Reading the interface between a minibinder and MntR

A phenylalanine on one strand of the transcriptional regulator MntR sits where both helices and the short strand of a 64-residue minibinder converge. Every structure and outcome described here comes from computation, and none from an assay.

Target sequence: MVGHFQEFEDEYLEMMYEFHEAEPGGIVRTGDLASKLDVSPASATEMVQRLATRGYLEYIPYKGARLTEIGLSHGQKMKRRHRLAEVLLSILPYEGNDHETACRLEHAIDDDMEVALSRLITVDTKDPSGREIPEPTPDIAARLSTRSSLISLLDLEENRPATVTAMFMPAEETSAMEQGGFGVGAQIVRTGKDSFSSNGQTAQLSETWMKGVFVDISNDIV

Starting binder sequence: QRRRYENILPLLRALQARLRSAEDGDGPEGEKDRKPLYHIYRLLKRQIIEEFGIDPGEIELKII

This is the structural model for those sequences.
């Protein structure tokens, strides 16, 4: 599938970035790359040539390859996502192979997930093995300069409008919320300690149910 | 605690979306990718449920 092939290419660029960390701008022999990735030399040569054709690597006959500016940026991004994933796995009760799972997880990480992970682990500048977590791209850095607008319903200020974004509750309760006009996507306002309003309908929610509801407060009045 | 909840939801959204698109099942390679993602999804979901004191029974997650 296309997705698997792209992930394989990402693994090559990520490994090239690892060599770059040890020797910036250095030429990496295709044999060394093959050894690190546990693939045949023929497979490594084929992929290096393909990545060079796409502008990610500079292929240097008889010597190897090195990252272009575009390849370096991509490899840095992938390595950052990998090391963020390793930190995530270290804070979960995960009993699998952390490195292997981090490799799989990094390919699921898009820009939104990268921002969320970065906010979750802001106090960690290193992965569990002590390696630096690479700097984010400028676009990600800009997003990190602002706070998340997602909060628990428990924390919603009185008279502040918000959008219901997630509900963690039994299906019966989810259905009741939706029938009352308080489902995912609804505009909601807190009108008292336990009271809420949406589209002219009102409801009271216990703290138990408020714990299972999350809202987005980014809807500002223009 | 607030910090964890606010930042875990986008992760759950992204994982759920990937697991849904993989439901069409594209052979053994697709399953190798899904298995660890599903495991992490379950752990993150459990983390929120436990930290919030939500009954872990038959909890449905609805997310936009």
């Amino acid at each position: 599938m296309v997705g698997h092939f792209q992930e394989f290419e990402d693994e090559y660029l990520e490994m090239m970035y690892e060599f770059h960390e040890a020797e910036p701008g250095g030429i990496v022999r295709t044999g060394d790359l093959a050894s690190k990735l546990d693939v045949s030399p023929a497979s490594a040569t084929e992929m290096v040539q393909r990545l060079a054709t796409r502008g990610y690597l500079e292929y240097i006959p008889y010597k190897g390859a090195r990252l272009t500016e575009i390849g370096l940026s991509h490899g840095q991004k992938m390595k950052r996502r990998h090391r963020l994933a390793e930190v995530l796995l270290s804070i979960l009760p995960y009993e699998g192979n952390d490195h292997e799972t981090a490799c799989r997880l990094e390919h699921a990480i898009d820009d939104d997930m990268e921002v969320a992970l970065s906010r979750l682990i802001t106090v960690d500048t290193k992965d569990p093995s002590g390696r630096e977590i690479p700097e984010p791209t400028p676009d990600i850095a800009a997003r990190l300069s602002t706070r998340s607008s997602l909060i628990s319903l428990l924390d919603l200020e009185e008279n502040r409008p918000a959008t219901v974004t997630a509900m963690f509750m039994p299906a019966e309760e989810t259905s009741a919320m939706e029938q009352g006009g308080f489902g995912v996507g609804a505009q909601i306002v807190r009108t008292g300690k336990d009271s809420f309003s949406s589209n002219g309908q009102t409801a009271q929610l216990s703290e138990t149910w408020m714990k299972g509801v999350f809202v987005d407060i980014s809807n500002d009045i223009v | 605690q607030r910090r964890r909840y606010e930042n875990i939801l986008p992760l759950l959204r992204a994982l759920q979306a990937r697991l849904r698109s993989a439901e069409d099942g594209d052979g053994p390679e697709g399953e190798k990718d899904r298995k660890p993602l599903y495991h992490i999804y379950r752990l993150l979901k459990r983390q929120i449920i436990e930290e919030f004191g939500i009954d872990p029974g038959e909890i449905e997650l609805k997310i936009i």

That phenylalanine is the target's Phe168. The binder's first helix lies beside it, across the target's Met113, Ala116, Leu120, Leu150 and Phe214. The second helix runs from the target's Arg104 past Leu92 and Tyr94, and the binder's strand pairs with the target's backbone at Thr165 and Met167. Each trial makes one or two swaps in the binder and is compared with the baseline, the best design so far, which at first is the starting sequence.

Trial 1. Is the Leu15→Gly + Ile64→Val variant likely to gain or lose affinity for the target?

Prediction: It is likely to lose a great deal, and both swaps are discarded. In the baseline, Leu15 on the first helix only grazes the target's Leu105, while the terminal Ile64 hydrogen-bonds to the backbone of the target's Thr165 and rests against Thr165 and Val184. The variant has no reliable bound structure. Glycine tends to destabilize helices, so damage to the binder's fold is plausible, but the shorter valine may also contribute.

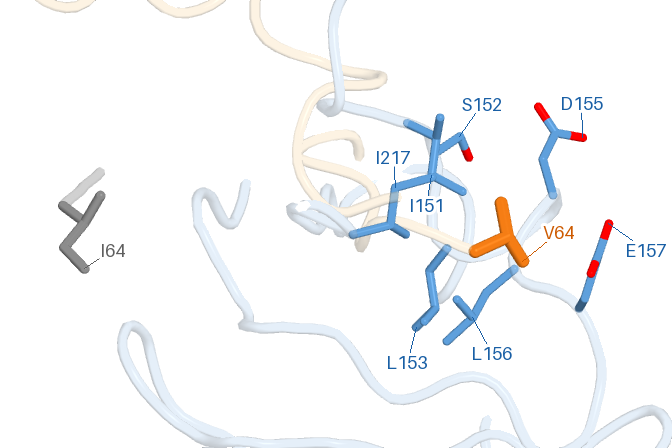
Ile64→Val, with the variant laid onto the earlier pose, shows the old side chain in gray, the new one in orange and target residues including Ile151, Leu153 and Ile217 in blue. Throughout, dashed lines are the polar contacts of just the one model drawn; the discussion ignores those that don't recur across predictions.

Trial 2. Is Lys62→Tyr harmful or helpful to the complex?

Prediction: Neither; it is roughly neutral, and the baseline stands. Lys62, on the binder's strand, makes a backbone hydrogen bond to the target's Met167, touches Thr174 and forms a salt bridge with Glu178. Tyrosine gives up both polar links but lies against the target's Thr174 and Val184, while the binder's Ile64 loses its packing on Thr165. The ring's new contact may offset these losses.

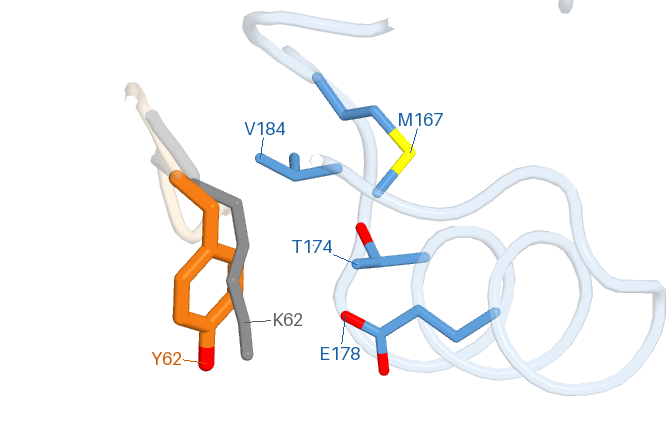
Lys62→Tyr is shown with the target's Met167, Thr174, Glu178 and Val184.

Trial 3. Is Leu12→Lys + Leu43→Ile likely to hurt the interaction?

Prediction: Yes, it likely hurts it badly, and neither swap is kept. Leu12 on the first helix normally meets the target's Phe168, and Leu43 on the second nestles against the target's Leu92, Pro93 and Tyr94. No dependable pose emerges for the variant. Lysine brings a charge into oily surroundings, and isoleucine branches close to the backbone, which suits a helix less well. Either could be responsible.

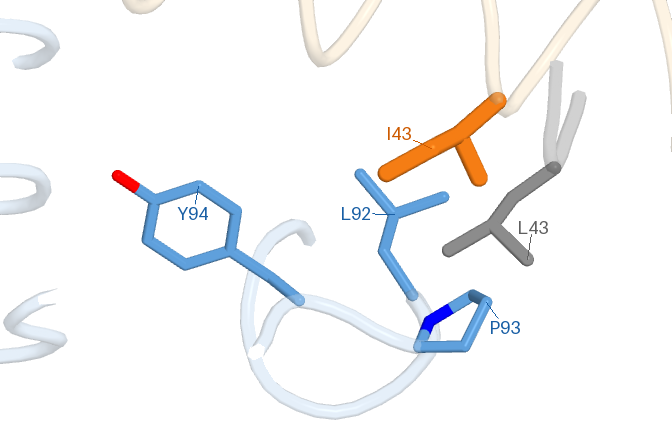
Leu43→Ile is shown with the target's Leu92, Pro93 and Tyr94.

Trial 4. Does binding rise after Leu61→Ile?

Prediction: No, it stays flat, so the baseline is unchanged. Both side chains reach from the binder's strand to the target's Phe168. Isoleucine matches leucine in size and greasiness and is comfortable in strands, which probably makes the two interchangeable here.

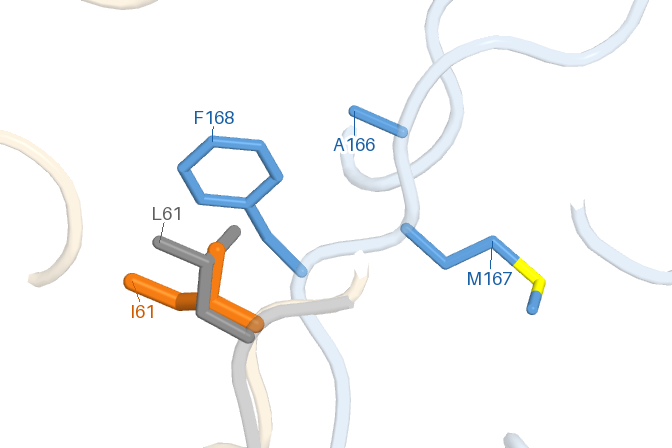
Leu61→Ile is shown with the target's Ala166, Met167 and Phe168.

Trial 5. Could Arg2→Pro + Glu60→His boost the binder's affinity?

Prediction: No, binding likely stays level, and the pair is set aside. Arg2, at the start of the first helix, merely brushes the target's Asp155, and proline makes no lasting contact. Glu60, on the strand, skims the target's Met167, Met169, Ala171 and Thr174. Histidine there gains a backbone hydrogen bond to Met169 and leans on Ala171, yet these closer contacts bring the pair no net predicted benefit.

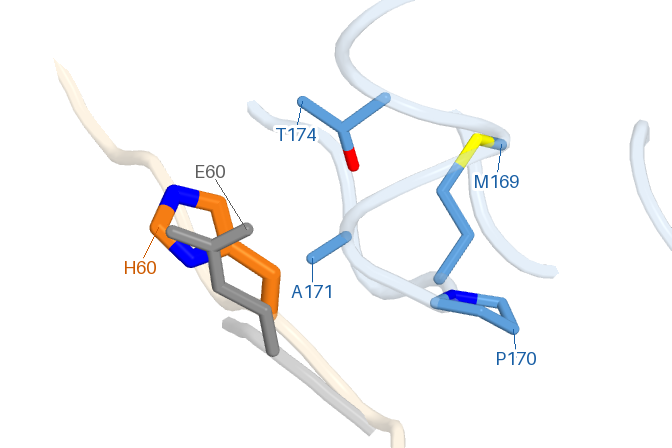
Glu60→His is shown with the target's Met169, Pro170, Ala171 and Thr174.

Trial 6. Is the Arg2→His variant likely to gain or lose affinity?

Prediction: Likely neither; affinity probably holds, and Arg2 stays. Histidine, like proline, finds no stable partner in place of arginine's faint contact with the target's Asp155. The binder's Glu6 also slips off the target's Ile151. Position 2 seems to contribute little in this baseline.

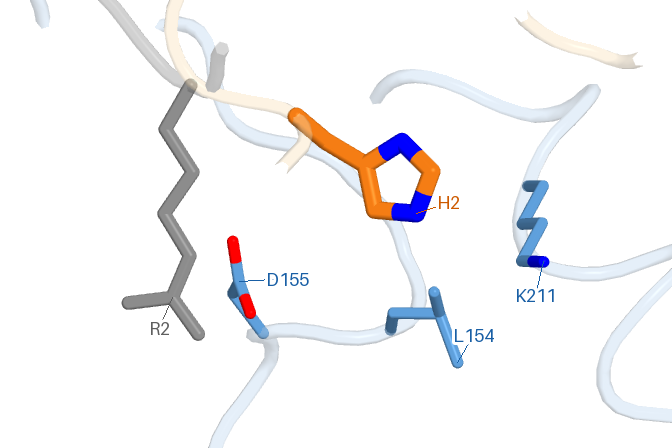
Arg2→His is shown with the target's Leu154, Asp155 and Lys211.

Trial 7. Is Leu61→Tyr + Lys62→Leu harmful or helpful to the complex?

Prediction: Harmful, and both swaps are dropped. They replace the strand residues that touch the target's Phe168 and Glu178, and the variant's placement becomes uncertain. Losing the salt bridge is unlikely to be the whole explanation, since Lys62→Tyr loses it without a predicted cost. Tyrosine's hydroxyl may fit poorly at 61, or leucine may be a poor substitute at 62.

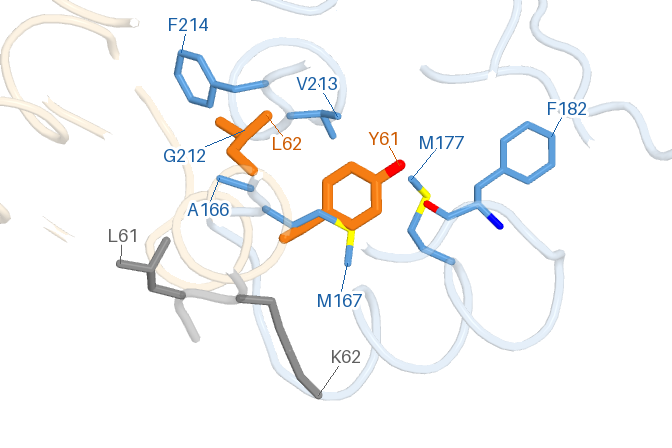
Leu61→Tyr + Lys62→Leu, with the variant laid onto the earlier pose, is shown with target residues including Ala166, Met167 and Phe214.

Trial 8. Is Ala14→Lys + Lys62→Ile likely to hurt the interaction?

Prediction: Yes, it likely hurts it severely, and the baseline stands. Ala14 on the first helix sits against the target's Met113, where a long, charged lysine may not fit. Isoleucine at 62 cannot pair with the target's Glu178 as lysine does. With no trustworthy structure for the variant and neither swap tested alone, the blame cannot be divided.

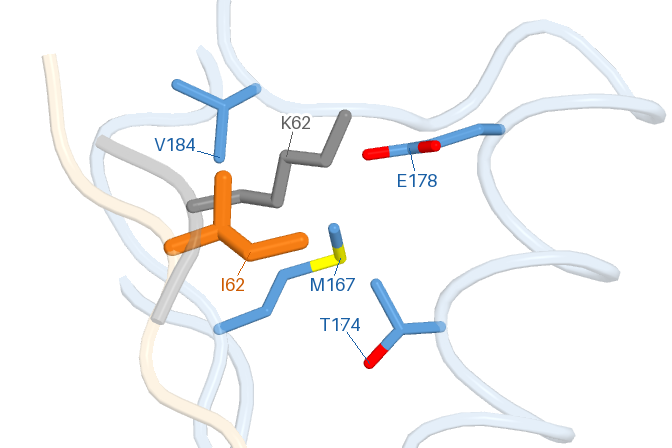
Lys62→Ile is shown with the target's Met167, Thr174, Glu178 and Val184.

Trial 9. Does binding rise after Glu60→Leu + Leu61→Phe?

Prediction: No, it stays flat, and the pair is not adopted. Leucine at 60 turns glutamate's glancing contacts into packing on the target's Thr174, and phenylalanine at 61 keeps the contact with Phe168. Elsewhere, the binder's Arg13 gains a salt bridge to the target's Asp216, while its Asp33 loses one to the target's Arg104. The strand evidently has room for a ring at 61, and the gains and losses may cancel.

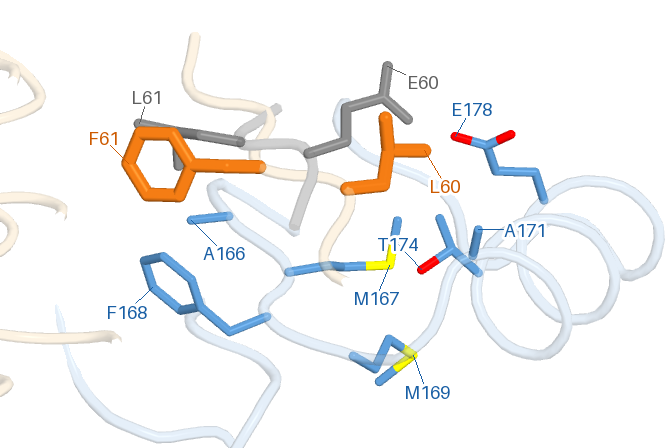
Glu60→Leu + Leu61→Phe is shown with target residues including Phe168, Met169 and Thr174.

Trial 10. Could Asp33→Leu boost the binder's affinity?

Prediction: Yes, it likely boosts binding, and this variant becomes the baseline. Asp33, on the second helix, forms a salt bridge with the target's Arg104 but also lies near the target's negative Glu7. Leucine gives up both the attraction and the repulsion and settles against the target's Ala108. A nonpolar contact probably serves better than a charge with such mixed neighbors. Farther away, the binder's Tyr5 gains contact with the target's Ile151 and a hydrogen bond to the Ser152 backbone, while the binder's Glu6 and Phe52 leave the target's Ile151 and Lys211, respectively.

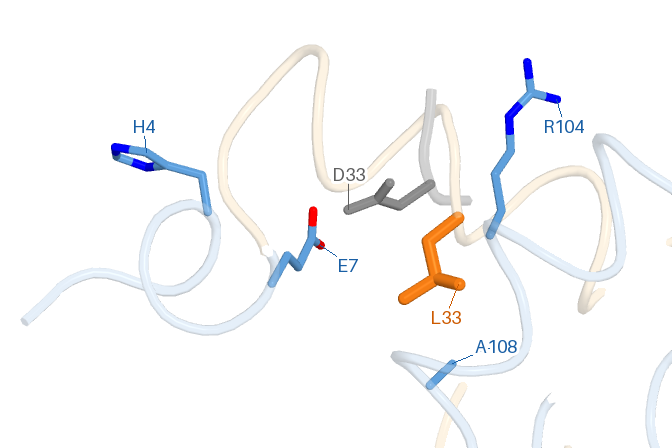
Asp33→Leu is shown with the target's His4, Glu7, Arg104 and Ala108.

Trial 11. Is the Lys45→Asn variant likely to gain or lose affinity?

Prediction: It is likely to lose heavily, so Lys45 stays. In the new baseline, this second-helix lysine lies against the target's Phe168, probably using its long hydrocarbon stem. Asparagine is short, polar and less favorable in helices, so it may weaken both that contact and the helix. The variant yields no convincing complex in which to check this.

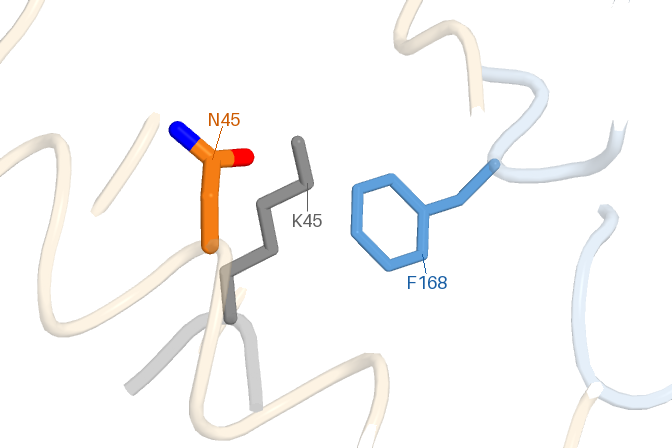
Lys45→Asn is shown with the target's Phe168.

Trial 12. Is Glu6→Arg + Phe52→Asp harmful or helpful to the complex?

Prediction: Very harmful, and both swaps are rejected. Glu6 on the first helix now touches the target's Ser148, and Phe52 at the end of the second covers the target's Ser152 and Phe214. The variant cannot be placed with confidence. Trading an aromatic ring for a small acid beside Phe214 is a plausible cause, though the charge reversal at 6 may matter too.

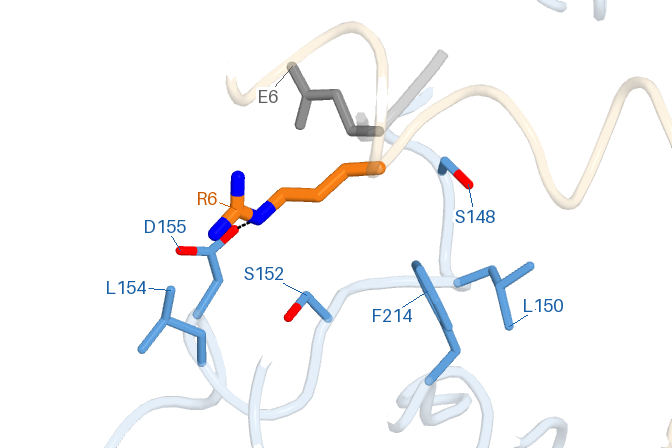
Glu6→Arg is shown with target residues including Ser148, Leu150 and Phe214.

Trial 13. Is Asn7→Arg + Glu29→Arg likely to hurt the interaction?

Prediction: No, the interaction probably stays the same, and so does the baseline. Asn7 on the first helix touches the target's Arg119 and Leu120 and hydrogen-bonds to the Arg119 backbone; arginine keeps only the Leu120 contact. On the second helix, arginine at 29 removes a repulsion from the target's Glu7 and rests on the target's His4. The binder's Arg13 gains a salt bridge to the target's Asp216, but Tyr5 loses its recently gained contacts. These exchanges appear to balance.

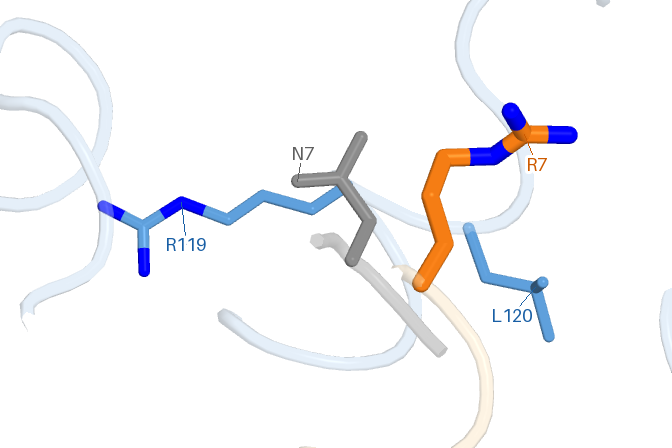
Asn7→Arg is shown with the target's Arg119 and Leu120.

Trial 14. Does binding rise after Lys45→Arg?

Prediction: No, it falls, and lysine is retained. Arginine preserves the positive charge but does not keep lysine's contact with the target's Phe168. The binder's Tyr5 also loses its hold on the target's Ile151 and Ser152, and its Glu6 ends up near the target's like-charged Asp155. Together with the asparagine result, this suggests that lysine's slender, flexible shape matters and that charge alone is not enough.

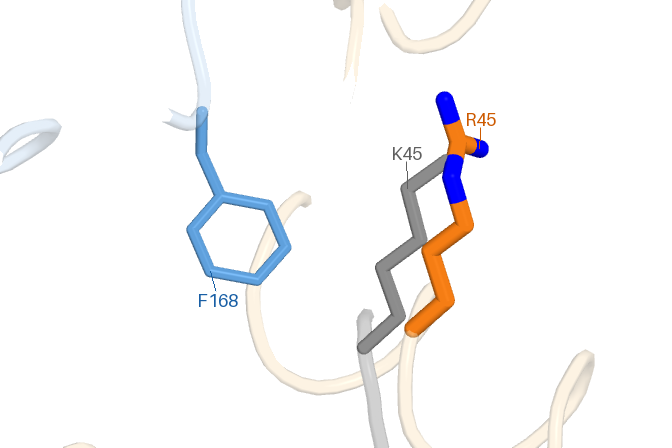
Lys45→Arg is shown with the target's Phe168.

Trial 15. Could Glu6→Val + Leu61→Phe boost the binder's affinity?

Prediction: Yes, it likely boosts binding greatly, and both swaps are kept. Where glutamate touches the target's Ser148, valine fits against the target's Leu150, Ile151 and Phe214, a nonpolar patch that should suit it better than an acid. Phenylalanine at 61 maintains the contact with Phe168. Nearby on the first helix, Arg2 gains a salt bridge to the target's Asp155, Arg3 meets the target's Arg147 despite their shared charge, and Tyr5 leaves the target's Ile151, Ser152 and Phe214. Since Leu61→Phe is part of a neutral pair in trial 9, valine is the likelier source of the gain, but no trial isolates it.

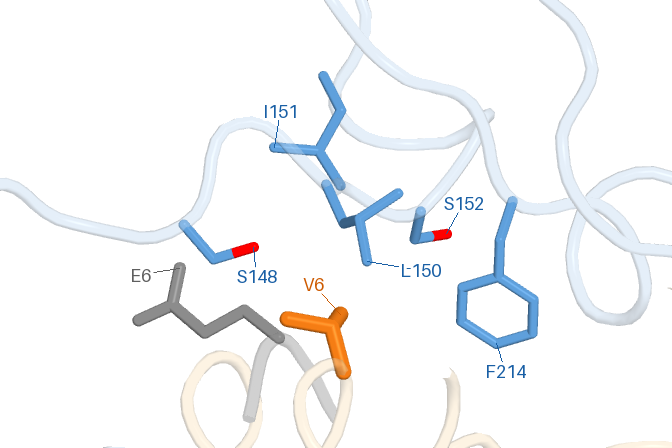
Glu6→Val is shown with the target's Ser148, Leu150, Ile151, Ser152 and Phe214.

The best design overall carries Glu6→Val + Asp33→Leu + Leu61→Phe. It is predicted to bind far better than the starting design, with a confidently modelled interface.

Final binder sequence: QRRRYVNILPLLRALQARLRSAEDGDGPEGEKLRKPLYHIYRLLKRQIIEEFGIDPGEIEFKII

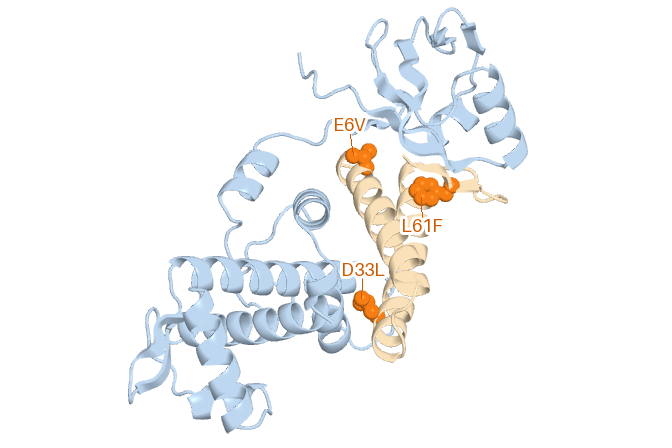
The whole final complex shows the target in pale blue, the binder in pale orange and the side chains that differ from the start as orange spheres.

For this target, the predictions favor broad nonpolar coverage. The binder's Leu9, Ile48, Ile49, Ile54, Ile59 and Phe61 surround the target's Phe168, with leucine, isoleucine or phenylalanine all acceptable at 61. Val6 and Phe52 help cover the target's Phe214, Leu11 and the small Ala14 meet its Met113, and Ile40, Leu43 and Leu44 line the region around its Leu92 and Tyr94. Position 33 does better with leucine than with aspartate, and it ends up against the target's Arg104. The strand pairs with the target's backbone through positions 60, 62 and 64, while the side chains at 2 and 60 appear more forgiving.

The predictions also favor keeping lysine at 45 over asparagine or arginine, even though its contact with Phe168 is not evident in the final model. On the weaker evidence of paired swaps, they argue against charges at 12, 14 and 52, glycine at 15, isoleucine at 43, arginine at 6, and leucine or isoleucine at 62.